The site on this target, an RNA polymerase sigma factor 70 region 4 type 2 domain-containing protein from Actinomycetes, posed a problem of mixed chemistry. Its largely helical surface set small and hydrophobic side chains among many carboxylates, so an antibody Fv had to cover the nonpolar parts without stranding the charges. The structures and binding effects described here are a prediction model's estimates, and none was measured.

Target sequence: MSRDTIRRHTSLPRDEWLTKKAAEREAILIYHDDEGHSWTQTAAHFGLHVDTVRRRARRARRDRAAADTHEDPQSST

Starting Fv: VH: EVQLVESGGGLVQPDGSLRLSCAVSGYSISDGVFWNWIRQTPGKGLEWVASVLIDSFLRYNPSVKGRITISRDGSKNTFYLQMNSLRAEDTAVYYCAKDNRFRRREYFDVWGQGTLVTVSS VL: DIQLTQSPSSLSASVGDRVTITCRASKSVTNKYGNALNWYQQKPGRAPKLLIYAASRLQSGVPSRFSGSGSGTDFTLTISSLQPEDFATYYCQQARITPRTFGQGTKVEIK

Predicted starting complex, target first:
């Protein structure tokens, strides 16, 4: 539910809170998985407990997987 | 159509301060992409300055850290570059740009037209 | 930091020529999602315009005479048949690590 609002810019106010929460979880996943910081460094950066950043990163991975079912930008068309 | 428009450039004295604005239309600034400032000079070429994803995830070029801060205002759909203690080497055209993050691929897909900052005594 | 070095720094070519520009990174720009290497075109007085992302993916609206290739540290932008409107400076840019960095640019002049 919360992840379909990231696919396209909209003016729907009720989805704004869900979009913000998804962006916050994605930030954790970017910091750890994409930029290669440790879980300890990630927890310190966001001011959260290690268990919390791990849990939020797992949710963000699920969110990424669902979003990846959408059409890619075309480089060949 | 996504559009970015810079404003706030101009002439400032050394050690002065200036705030640049990037007004965003056609896309929500809260939608989980990086918003960026990039500057250009004849001597240094293109130099990435800073980016913001959320208020707690900011990136800075080490060359400007401590003097320059990036921020955003979701209610105005605008993000900013606050520049303090300005030096001659900060003279540049400043662009704002949207960083698309579809499938974790980062690239600057939409740019503003640029605003000139001149630091002179 | 990853430094990007482009070759050549400038070139002159005729309409119809095949033009090749290289970008060498001081460290690999490959991550688990692919090659984080992008190409931009900039005409005088204008903002840069995205041409190629992820080393080889053509941005929507960019003519098919532009192509990108390479991996790791060595990348190439190719213009298969140079047109008068391709007079510009071309930049590579890496997005693997912070700080994001650009190559010094390659100026393409039409003879």

Residues are numbered sequentially along each chain, not by an antibody convention. Each round was compared with the incumbent, the best design up to that point.

## Round 1

The heavy-chain swaps were Y to S at position 27 and F to H at position 102. Against the target, this form was predicted to perform on a par with the incumbent, which stayed. Position 27 made no lasting contact either way. Histidine kept the phenylalanine's packing against target E71 and added a hydrogen bond to it, without evident benefit.

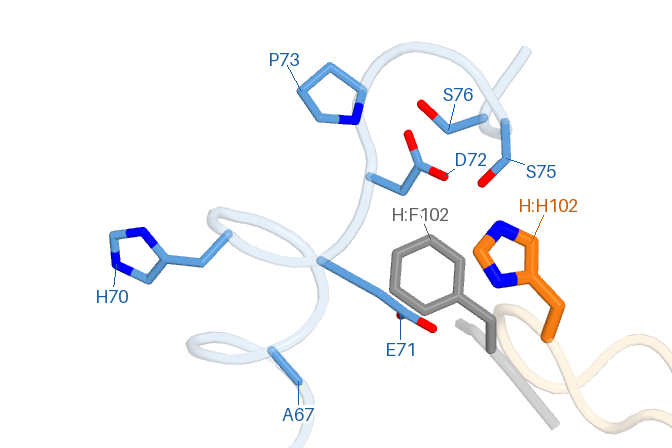
Heavy-chain F to H at position 102 near target E71 and D72, with the old side chain gray, the new one orange and target residues blue. Here and below, any dashes link polar atoms that lie close in one sampled model; the text counts only contacts that most of the models share.

## Round 2

The variant with heavy-chain S to A at position 28 and L to V at position 53 was predicted to bind far more weakly and was dropped. It could not be reliably placed on the target. S28 had made no persistent contact, whereas L53, in CDR-H2, had rested on target A27. The shorter, branched valine may have fitted that spot poorly.

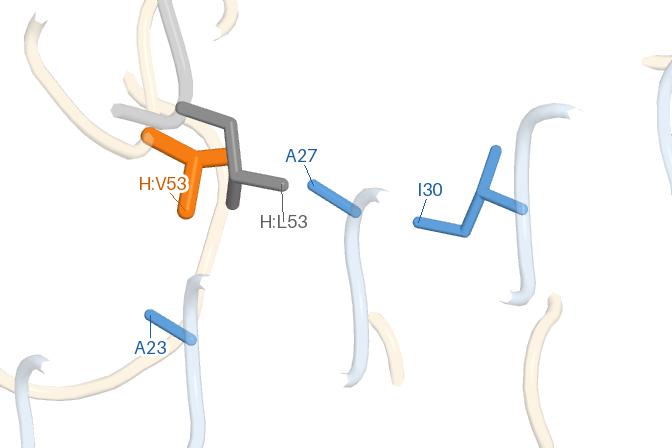
Heavy-chain L to V at position 53, with target A23, A27 and I30.

## Round 3

Heavy-chain R to Y at position 103 and R to K at position 104 gave a worse predicted binder, also discarded. Its placement was uncertain. In CDR-H3, R103 had formed a salt bridge with target D72 and a hydrogen bond to the D68 backbone, while R104 had paired with the D68 carboxylate. Tyrosine lacks the charge, and lysine offers fewer hydrogen-bond donors, so either could have contributed.

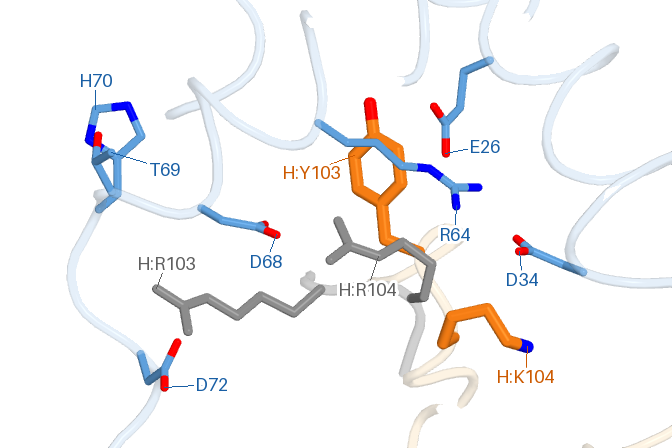
Heavy-chain R to Y at position 103 and R to K at position 104, overlaid on the earlier pose near target D68 and D72.

## Round 4

With heavy-chain R to F at position 101 and R to D at position 104, the modelled Fv performed far worse than the incumbent and was set aside. No dependable complex emerged. R101 had bridged target E26 and D34 while lying against I30. Phenylalanine could offer only the packing, and aspartate at 104 would probably repel target D68.

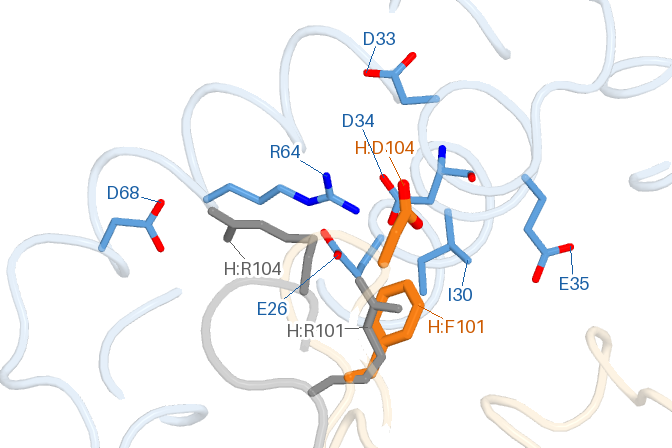
Heavy-chain R to F at position 101 and R to D at position 104, overlaid on the earlier pose near target E26, D34 and D68.

## Round 5

The variant with heavy-chain G to A at position 32 and light-chain R to S at position 57 was a stronger predicted binder and became the incumbent. In CDR-H1, glycine had only grazed target A23, but alanine packed against both A23 and E26. Its methyl group plausibly filled a small gap. The light-chain position had no regular contact, although an indirect contribution remained possible.

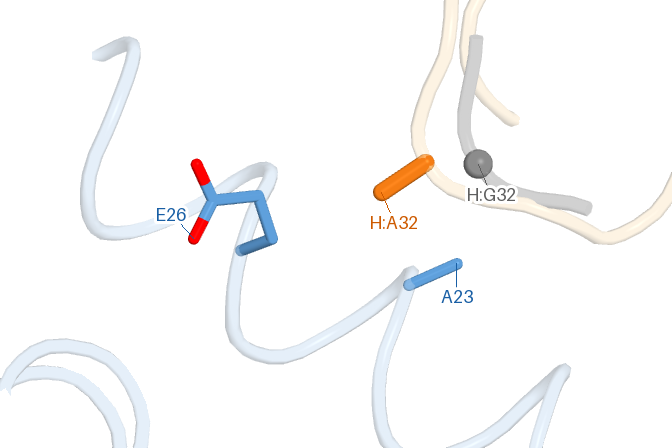
Heavy-chain G to A at position 32, with target A23 and E26.

## Round 6

Heavy-chain F to I at position 102 and R to K at position 103 lowered predicted binding, and the incumbent stood. The Fv shifted on the target. Isoleucine lost the ring's contacts with target E71 and P73. Lysine still lay against D68 but lost the hydrogen bond to its backbone, suggesting that positive charge alone did not replace arginine.

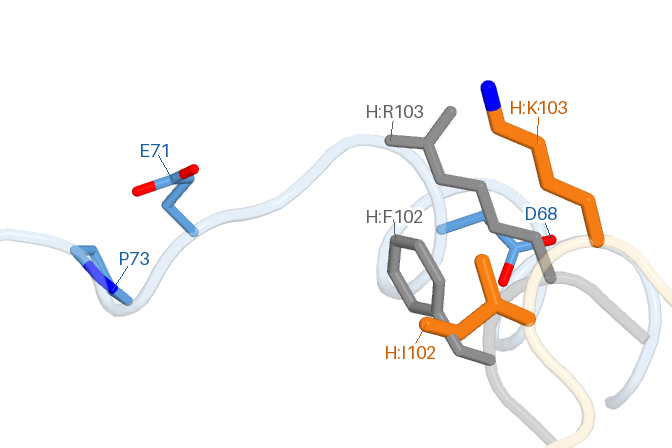
Heavy-chain F to I at position 102 and R to K at position 103, with target D68, E71 and P73.

## Round 7

The form carrying heavy-chain S to G at position 56 and light-chain S to Y at position 60 was computed to perform far worse and was rejected. Its binding mode was unresolved. Heavy-chain S56 had made a backbone hydrogen bond to target H45, which glycine could also make, though perhaps from a looser loop. Light-chain S60 had skimmed the target's C-terminal tail, where tyrosine may have been too bulky.

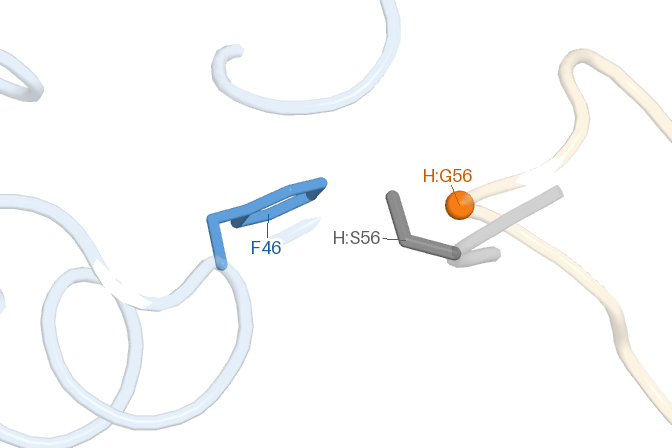
Heavy-chain S to G at position 56, with target F46.

## Round 8

The variant with heavy-chain R to W at position 104 and light-chain Q to H at position 59 was a weaker binder in the model and was not kept. The light-chain position stayed out of contact. Tryptophan packed against target R64 and A67, removing a close approach of like charges but also the D68 salt bridge. As the Fv shifted, heavy-chain R103 lost its hydrogen bond to the D68 backbone. These losses apparently outweighed the gains, which included a salt bridge from light-chain K32 to target D33.

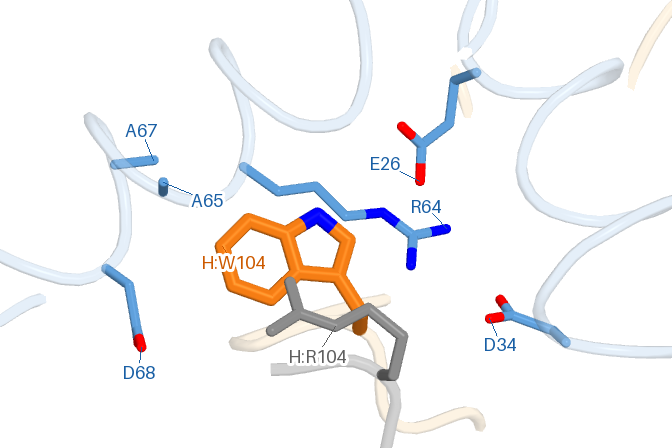
Heavy-chain R to W at position 104, with target R64, A67 and D68.

## Round 9

Heavy-chain I to T at position 54 and F to L at position 57 yielded a better predicted binder, the new incumbent. Threonine kept target A23 and E24 but gave up A27. Leucine kept A27 and I30 but gave up Y31 and E35. Meanwhile heavy-chain S56 gained packing against target F46. Smaller side chains may have let CDR-H2 seat more comfortably, and threonine's hydroxyl may have suited the neighbouring glutamate.

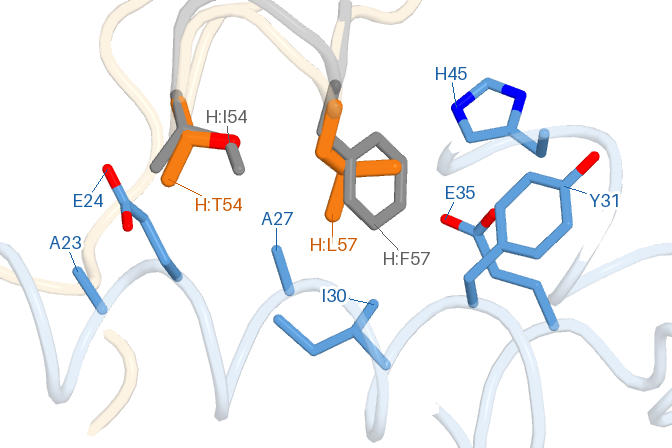
Heavy-chain I to T at position 54 and F to L at position 57, with target A23, E24, A27 and I30.

## Round 10

With heavy-chain R to D at position 101 and light-chain K to R at position 32, predicted performance fell far below that of the incumbent, which was retained. The model found no convincing arrangement. Light-chain K32 had only brushed target D33 and D34. The likelier cause was the charge reversal, which put a carboxylate where arginine had paired with target E26 and D34.

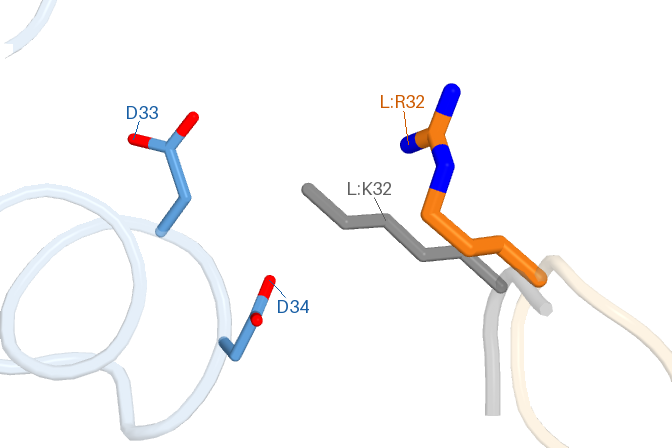
Light-chain K to R at position 32, overlaid on the earlier pose beside target D33 and D34.

## Round 11

The variant with heavy-chain S to W at position 56 and R to Y at position 103 was expected to bind far more weakly and was abandoned. Its position on the target was unclear. Tryptophan may have crowded target H45 and F46, where serine had sat closely, and tyrosine may have failed to reproduce arginine's hold on the D68 backbone.

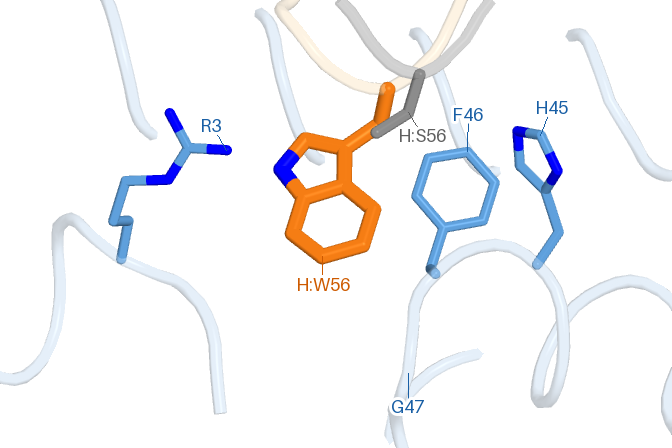
Heavy-chain S to W at position 56, with target H45, F46 and G47.

## Round 12

Heavy-chain R to Y at position 59 and R to E at position 104 made a far worse predicted binder, leaving the incumbent in place. No trustworthy complex was obtained. The swaps removed the arginines that had paired with target E35 and D68, respectively. Although target R64 lay nearby, it evidently did not make an acid at 104 enough to compensate.

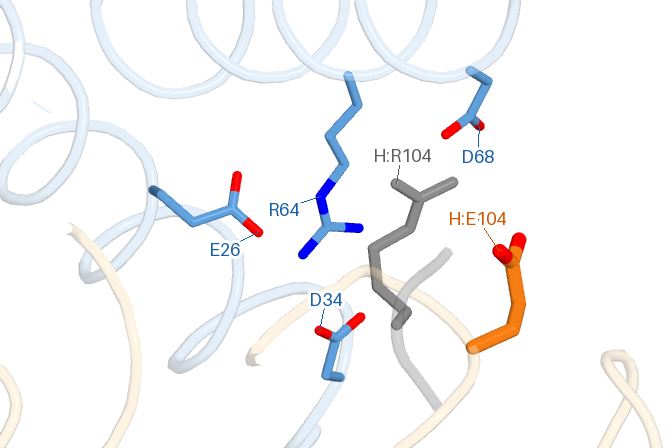
Heavy-chain R to E at position 104, overlaid on the earlier pose near target R64 and D68.

## Round 13

The form with heavy-chain D to K at position 31 and A to V at position 32 performed worse in the prediction and was passed over. Lysine loosened the contact with target T19, while valine packed against A23 and E26 as alanine had. Valine may have overfilled the space, but the contacts did not settle the cause.

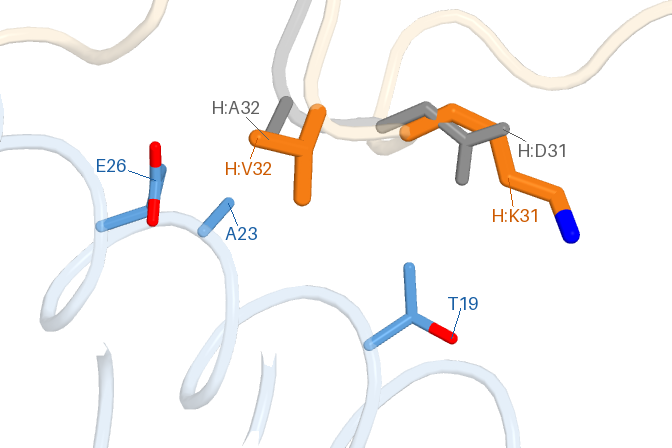
Heavy-chain D to K at position 31 and A to V at position 32, with target T19, A23 and E26.

## Round 14

The variant with heavy-chain D to G at position 31 and F to Y at position 102 was a roughly equivalent predicted binder, so the incumbent remained. Glycine largely gave up the packing on target T19. Tyrosine kept target D72 and P73, adding E71 and a hydrogen bond to the D72 backbone, and heavy-chain S28 gained a hydrogen bond to target E16. Gains and losses may have cancelled.

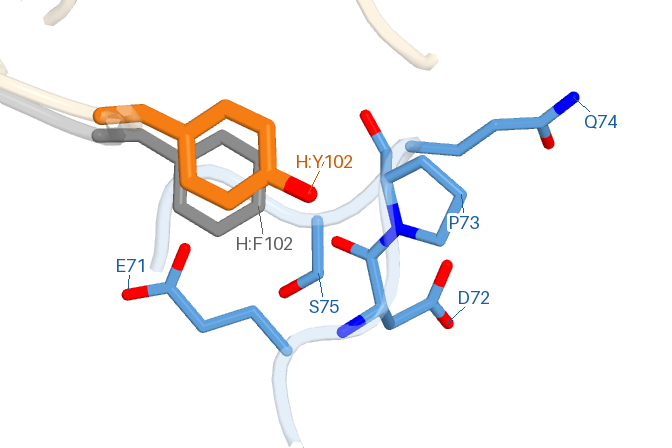
Heavy-chain F to Y at position 102, with target E71, D72 and P73.

## Round 15

Heavy-chain S to L at position 30 and F to R at position 102 improved predicted binding, and both were carried forward. Leucine replaced serine's glancing contacts with packing against target E16. Arginine exchanged packing on target D72 and P73 for a salt bridge with D72, and heavy-chain L53 gained contact with target I30. Longer reach and complementary charge could both have helped.

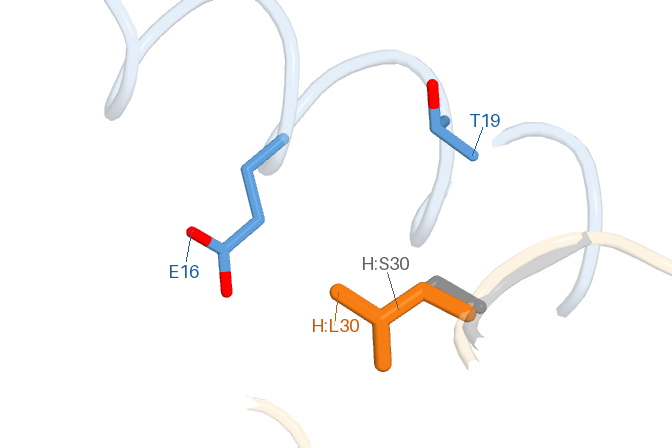
Heavy-chain S to L at position 30 near target E16 and T19, with the old binder overlaid on the new pose.

## The resulting design

The round 15 design was the best overall, combining the swaps of rounds 5, 9 and 15. It was predicted to bind far better than the starting Fv, with moderate confidence in the modelled interface.

Final Fv: VH: EVQLVESGGGLVQPDGSLRLSCAVSGYSILDAVFWNWIRQTPGKGLEWVASVLTDSLLRYNPSVKGRITISRDGSKNTFYLQMNSLRAEDTAVYYCAKDNRRRRREYFDVWGQGTLVTVSS VL: DIQLTQSPSSLSASVGDRVTITCRASKSVTNKYGNALNWYQQKPGRAPKLLIYAASSLQSGVPSRFSGSGSGTDFTLTISSLQPEDFATYYCQQARITPRTFGQGTKVEIK

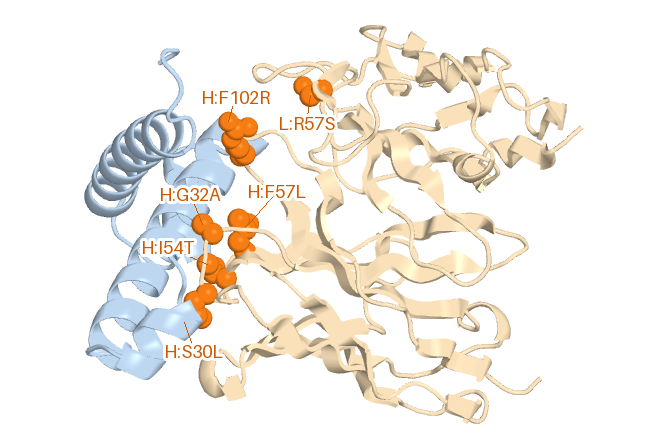
The final complex, with the target pale blue, the binder pale orange and side chains that differ from the start as orange spheres.

## What the target wants

Because swaps always came in pairs, the preferences at single positions remained inferences. The predictions favored arginines facing the target's acids: heavy-chain R59 at E35, R101 at E26 and D34, R102 at D72, and R103 and R104 at D68. Light-chain K32 and Y33 added hydrogen bonds to target D33, D34 and R64.

Over the target helix bearing A23, A27 and I30, they favored modest side chains, namely heavy-chain A32, L53, T54 and L57. Heavy-chain L30 reached target E16, and S56 sat against H45 and F46.

They argued against acids at heavy-chain 101 or 104, and against trading the original interface arginines for lysine or aromatic residues. Variants with valine at heavy-chain 32 or 53, isoleucine at 102, or glycine or tryptophan at 56 also fared worse. Fit and charge pairing appeared to matter more than simply adding contacts.